# Changing a minibinder against a phage head-tail adaptor

The starting design is a helical minibinder of 88 residues that rests mainly through its first two helices on the target, a putative SPP1-family phage head-tail adaptor from Thermoactinomycetaceae. All structures and binding outcomes here are computed predictions, not measurements.

Target: MSIERFFVPGFELWRYTESSDELGNQVKVWSKVADLVGIMDAVTGTEQQVANAPQVTATHMFFTYADTNIREKDRIRYKCKEYNILFIDDPMNYGRFLQVSLELIR

Starting design: SDSLSEEDREKVSSFLAEVMRYAKEGKSSQADIDRFFSLVDSMSDSEVKEVYERYMKRKNAPGGIEGMSNAEIVRFILREMADVAAGR

Here is the predicted structure of the unmutated complex.
């Protein structure tokens, strides 16, 4: 049984996309573009000390399937919270997963 | 059984994400990373939950994982996984 059996549903991928308003004008709106499964861990304050830069620091790590079409300008929603994507990496397992560093917006 | 409650599934899922984060941040060897995935692949859901419970017991003990590097925590978890998989 693979580790993916522990992936949980409920993650949503949101993207800023072009749409038409009722008058036919092109507008940009946030839209849900996918439902995702994965696993997420909150970064503790002690663990955050390794990220001692004045720049934005990850609050969560999210792992999902490597073939997922995630862009750094997308947002993740989960359990009524919204997250900015800070960085996407292909971690430790040779293209099996994406590791997605997240910042909680609120 | 091999069927976890929703609450237990969420706890185990978060635990596995935590271990993967420790392995990356602690720069665990590829051998340790490969072993982690191999052990999870060979274990039942209940066995993985047992490892989670042992980790939480150690973490919550006085001075439990305080002073351990992320890589050392991964090695502790790998030992517990091997023990649980062996019925120890």
């Amino acid at each position: 049984m693979s580790i993916e059996r522990f992936f949980v549903p409920g993650f949503e991928l949101w993207r800023y996309t072009e749409s038409s308003d009722e008058l036919g004008n092109q507008v940009k709106v946030w839209s849900k573009v996918a439902d995702l499964v994965g696993i997420m861990d909150a970064v503790t304050g002690t663990e955050q000390q390794v990220a001692n830069a004045p720049q934005v620091t990850a609050t969560h790590m999210f792992f999902t399937y490597a073939d997922t079409n995630i862009r750094e300008k997308d947002r993740i929603r989960y359990k009524c919270k919204e997250y900015n994507i800070l960085f996407i990496d292909d971690p430790m397992n040779y293209g099996r997963f994406l590791q997605v560093s997240l910042e909680l917006i609120r | 059984s091999d069927s976890l409650s929703e609450e237990d599934r969420e706890k185990v899922s978060s635990f596995l994400a935590e271990v993967m984060r420790y392995a990356k941040e602690g720069k665990s060897s590829q051998a340790d990373i490969d072993r982690f995935f191999s052990l999870v692949d060979s274990m039942s859901d209940s066995e993985v939950k047992e490892v989670y419970e042992r980790y939480m017991k150690r973490k919550n003990a006085p001075g439990g994982i305080e002073g351990m590097s992320n890589a050392e925590i991964v090695r502790f978890i790998l030992r517990e996984m091997a023990d649980v998989a062996a019925g120890r």

Binder helix 1 runs from target F6 across I39 and F63 to the acidic D41 and E47. Helix 2 covers target I3 and M92, while helix 3 meets target R5 and F6. Each mutant is compared with the template, the best design so far, and a change carries forward only where stated.

## L to Y at position 16

What's the likely effect of this change?

Prediction: Likely a loss in binding. Leucine touches target I3 and F6, whereas tyrosine keeps only I3, and binder E10 loses its salt bridge to target K79. The ring may fit this space poorly.

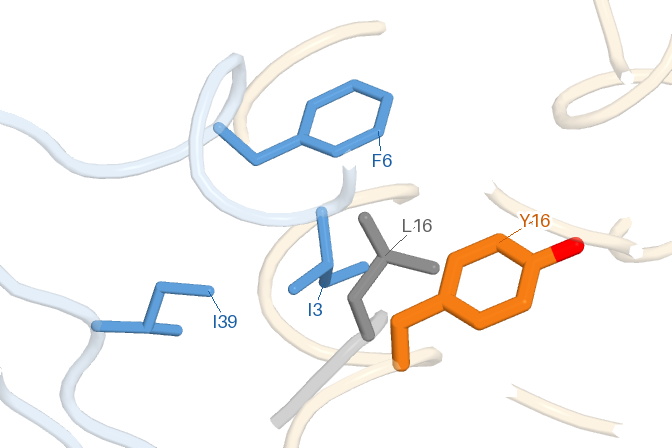
L (gray) to Y (orange) at position 16, with target I3, F6 and I39 in blue. Only one of the repeated predictions is pictured each time, with dashes for its possible hydrogen bonds; the text counts only contacts that most of the models share.

## V to I at position 12

Does this mutant bind less well than the template?

Prediction: No, about as well. Both side chains lie against target F6, and the extra carbon adds no contact.

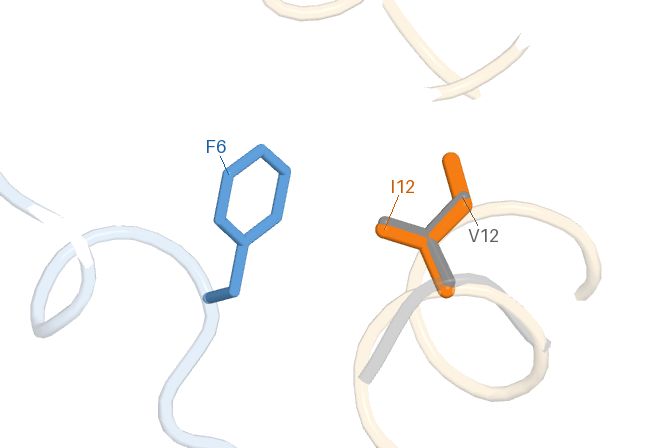
V to I at position 12, beside target F6.

## L to F at position 16

Is this change enhancing, neutral or detrimental to affinity?

Prediction: Detrimental. Phenylalanine retains leucine's contacts with target I3 and F6, so these do not explain the loss. With tyrosine also worse, the site seems to prefer a smaller, aliphatic side chain.

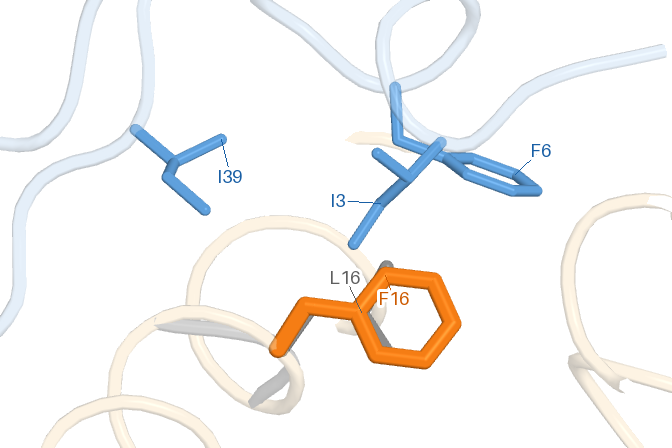
L to F at position 16, with target I3, F6 and I39.

## S to D at position 13

Does aspartate weaken or strengthen the binder's grip?

Prediction: Weakens it. Serine hydrogen-bonds to the backbone of target F6, while aspartate rests against target I39 instead. Losing that bond and bringing a charge to a nonpolar surface probably both cost something.

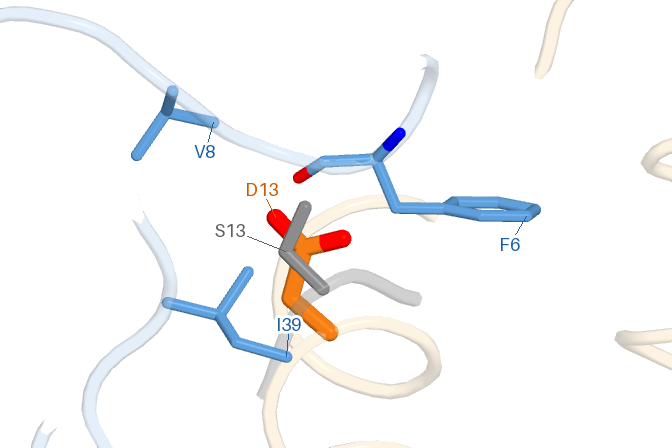
S to D at position 13, near target F6, V8 and I39.

## R to K at position 21

Gain, loss or no change from lysine?

Prediction: No real change. Arginine forms salt bridges with target D41 and E47 and touches V43 and M61. Lysine keeps only E47 and M61, which appears sufficient.

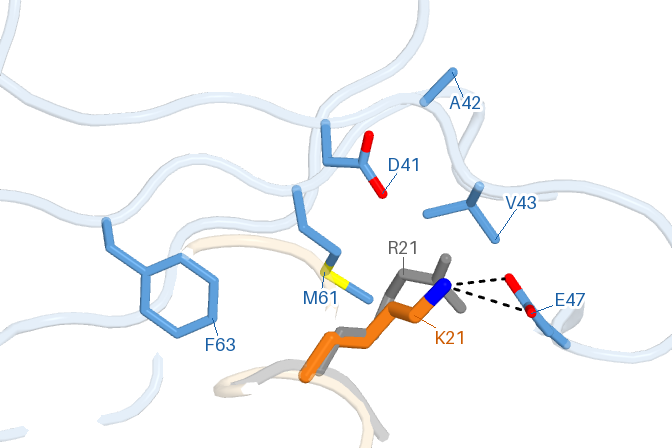
R to K at position 21, with target D41, V43, E47 and M61.

## F to I at position 37

What's the likely effect of isoleucine here?

Prediction: Likely no real change in binding. Phenylalanine reaches target I3, M92, N93 and F97, and isoleucine only I3. The ring's wider reach seems dispensable, though a new salt bridge from binder D41 to target R96 may compensate.

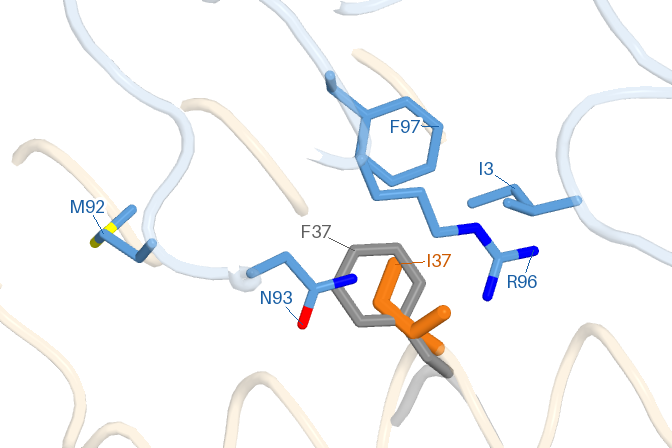
F to I at position 37, among target I3, M92, N93 and F97.

## N to S at position 70

Does this mutant bind less well than the template?

Prediction: No, it binds better, and becomes the template. Neither residue, in helix 4, makes steady contact with the target. Elsewhere, binder K24 trades its salt bridge to target D89 for contact with target M92, which binder I33 leaves. These shifts do not clearly explain the gain.

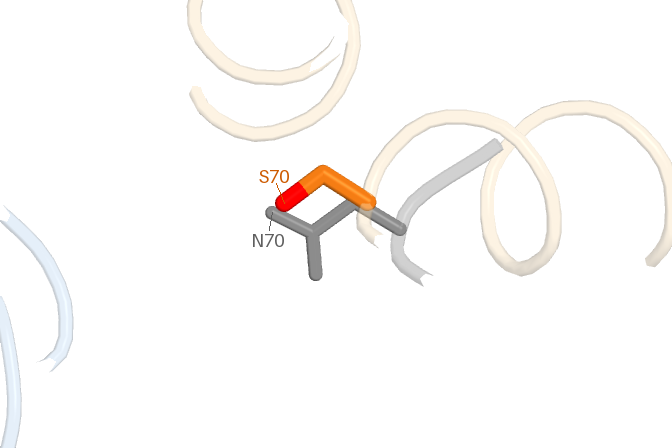
N to S at position 70, with no target residue close enough to draw.

## V to T at position 40

Is threonine enhancing, neutral or detrimental to affinity?

Prediction: Detrimental. Both residues touch target I3 and make a backbone hydrogen bond to target R5, but binder D34 loses its hydrogen bond to target Y94. Threonine resembles valine in shape, so its hydroxyl may be unwelcome beside the nonpolar I3.

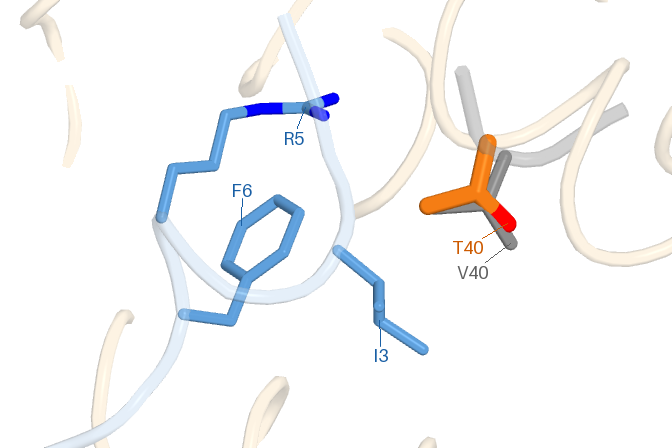
V to T at position 40, beside target I3, R5 and F6.

## A to Y at position 17

Does tyrosine weaken or strengthen the grip?

Prediction: Weakens it greatly. Alanine nestles against target I39, M40, D41 and F63. Tyrosine loses M40 and reaches target M61, which binder R21 no longer touches. The ring probably crowds a spot where helix 1 lies very close.

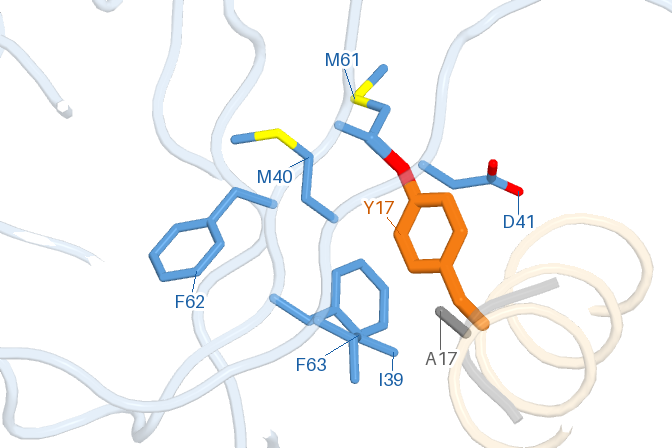
A to Y at position 17, among target I39, M40, D41, M61 and F63.

## K to S at position 24

Gain, loss or no change from serine?

Prediction: Gain, and this mutant becomes the template. Lysine lies along target D89, M92 and Q99. Serine instead hydrogen-bonds to Q99, and binder I33 regains target M92. A short polar side chain may suit this spot better than a long, flexible one.

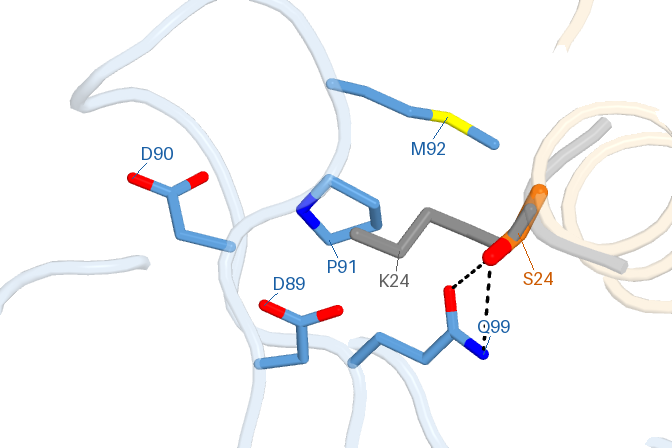
K to S at position 24, near target D89, M92 and Q99.

## I to N at position 33

What's the likely effect of asparagine here?

Prediction: Likely much the same binding. Asparagine keeps isoleucine's contact with target M92 and adds target Y94, suggesting that this position tolerates polarity.

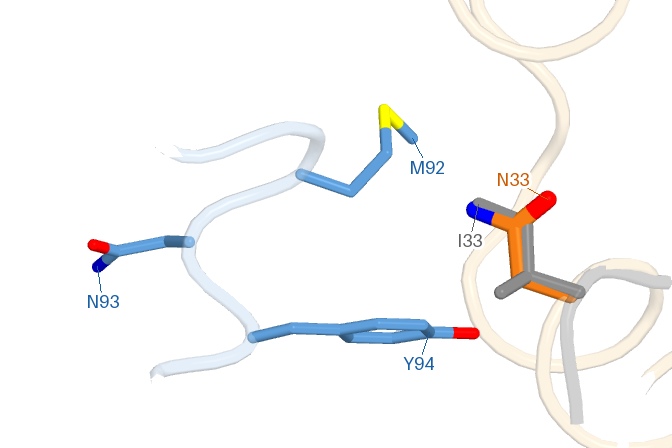
I to N at position 33, with target M92, N93 and Y94.

## E to R at position 18

Does this mutant bind less well than the template?

Prediction: No, it binds better, and the change carries forward. Glutamate holds a negative charge close to target D41, whereas arginine forms a salt bridge with it. Turning repulsion into attraction plausibly explains the gain, even though binder M20 and F37 lose contact with target M92.

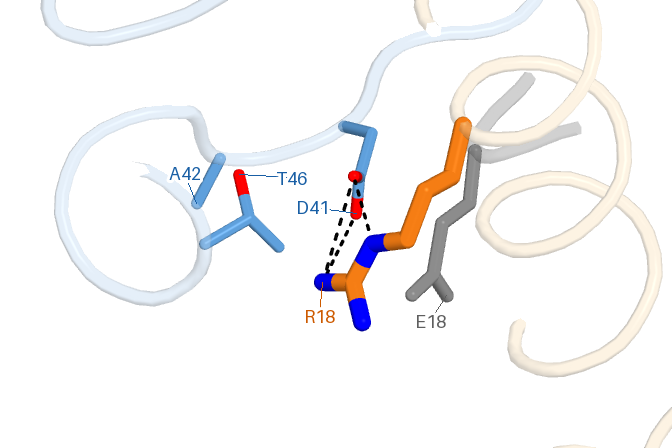
E to R at position 18, beside target D41, A42 and T46.

## D to V at position 41

Is valine enhancing, neutral or detrimental to affinity?

Prediction: Neutral. The binder's aspartate only grazes target M1, S2, I3 and R5. Valine settles against M1, perhaps too mobile a chain end to offer much.

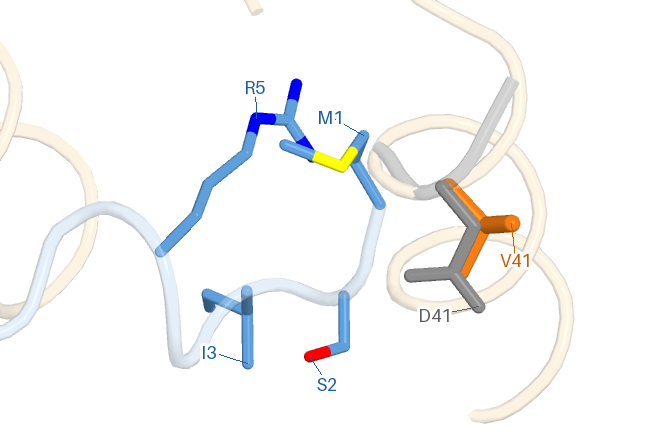
D to V at position 41, near target M1, S2, I3 and R5.

## S to G at position 24

Does glycine weaken or strengthen the grip?

Prediction: Neither, the grip is essentially unchanged. Glycine gives up the hydrogen bond to target Q99 and just brushes target P91, while binder M20 and F37 regain target M92. Serine's earlier advantage may therefore owe more to removing lysine than to that bond.

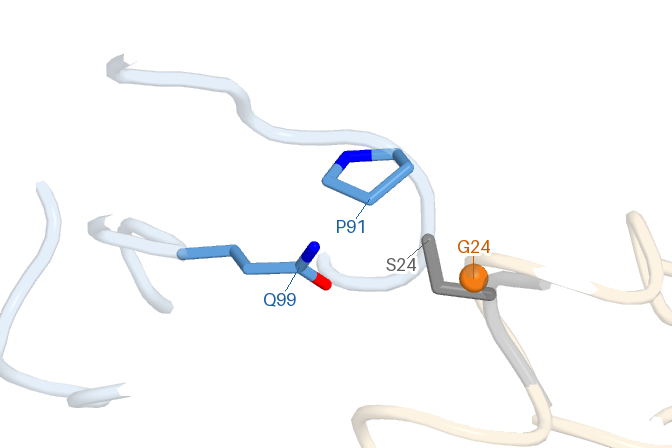
S to G at position 24, with target P91 and Q99.

## A to L at position 17

Gain, loss or no change from leucine?

Prediction: A large loss. Leucine keeps alanine's partners and adds target M61, but binder M20 loses target F97 and binder S24 its bond to target Q99. As with tyrosine, bulk here probably disturbs the seating of helix 1.

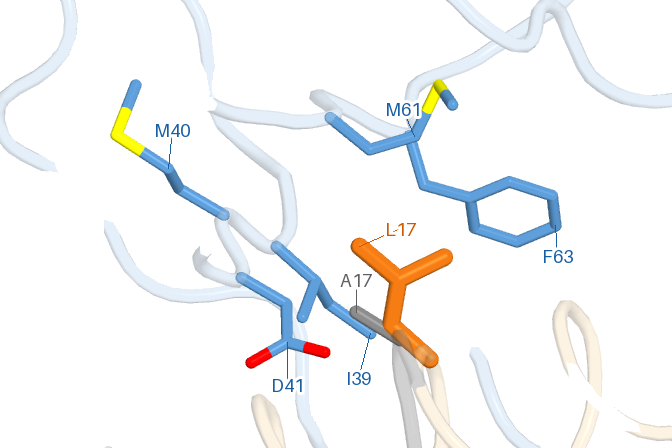
A to L at position 17, among target I39, M40, D41, M61 and F63.

## V to I at position 48

What's the likely effect of this change?

Prediction: Likely no real change in binding. Either residue, in helix 3, leans on target F6, so the smaller one seems adequate.

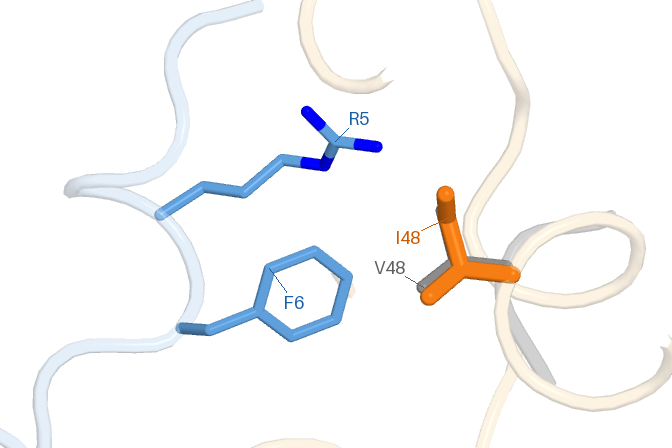
V to I at position 48, beside target R5 and F6.

## A to S at position 17

Does this mutant bind less well than the template?

Prediction: No, about as well. Serine loses alanine's contacts with target D41 and F63, keeps I39 and M40, and hydrogen-bonds to the target backbone at I39 and M61. Set beside leucine and tyrosine, this suggests that size matters more than polarity here.

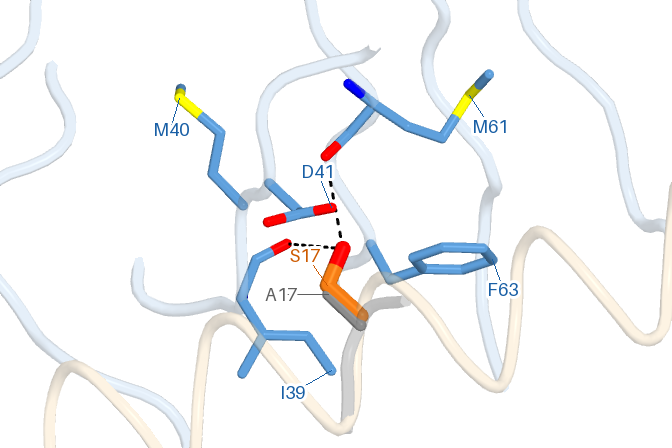
A to S at position 17, among target I39, M40, D41, M61 and F63.

## K to R at position 27

Is arginine enhancing, neutral or detrimental to affinity?

Prediction: Neutral. This loop lysine only skims target M92, and arginine makes no lasting contact, so little seems to be at stake.

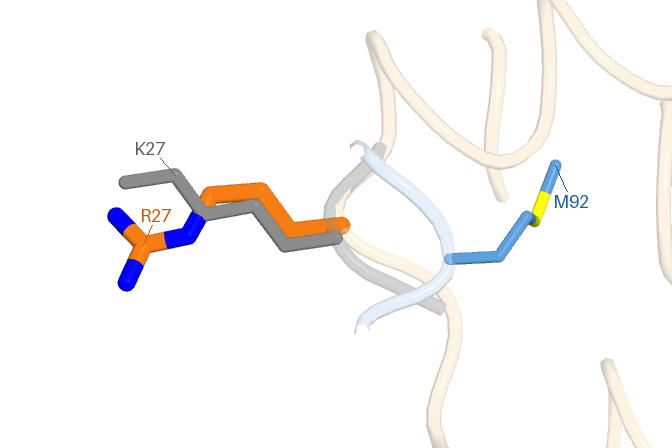
K to R at position 27, near target M92.

## F to I at position 36

Does isoleucine weaken or strengthen the grip?

Prediction: Neither. Phenylalanine touches target I3, while isoleucine has no steady target partner. Binder L16, F37 and V40 may cover I3 well enough without it.

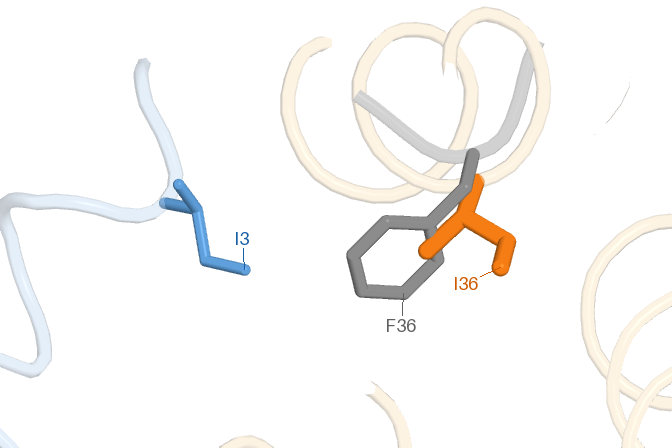
F to I at position 36, beside target I3.

## The resulting design

The best design overall combines N to S at position 70, K to S at position 24 and E to R at position 18. It is predicted to bind far better than the start, and its interface is modelled with confidence.

Final design: SDSLSEEDREKVSSFLARVMRYASEGKSSQADIDRFFSLVDSMSDSEVKEVYERYMKRKNAPGGIEGMSSAEIVRFILREMADVAAGR

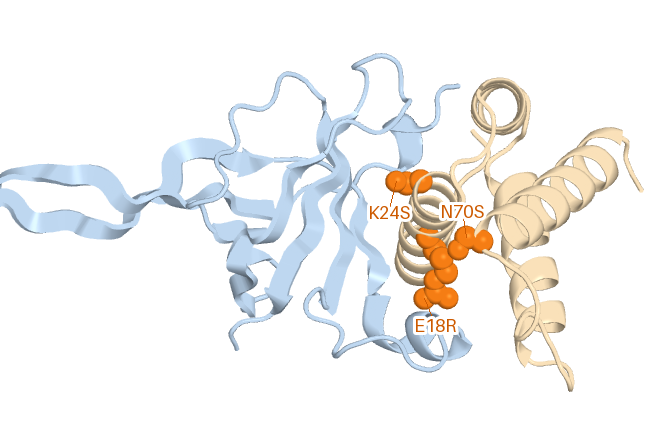
The final complex, with the target pale blue, the binder pale orange and the changed side chains as orange spheres.

## What this target wants from a binder

The predictions favor a closely seated helix 1. On the binder, that means serine at position 13 to bond with the target backbone, leucine at 16 against target I3 and F6, and a small residue, alanine or serine, at 17. They favor positive charges facing target D41 and E47, with arginine at binder position 18 and arginine or lysine at 21, followed by serine or glycine at 24.

Around target I3 and F6, nonpolar residues serve at binder positions 12, 37, 40 and 48, with some freedom of size at 12, 37 and 48. Serine is favored at binder position 70 for reasons the contacts leave unclear.

Above all, the predictions argue against bulk at binder position 17. They also disfavor aromatic rings at 16, aspartate at 13, glutamate at 18, lysine at 24 and threonine at 40.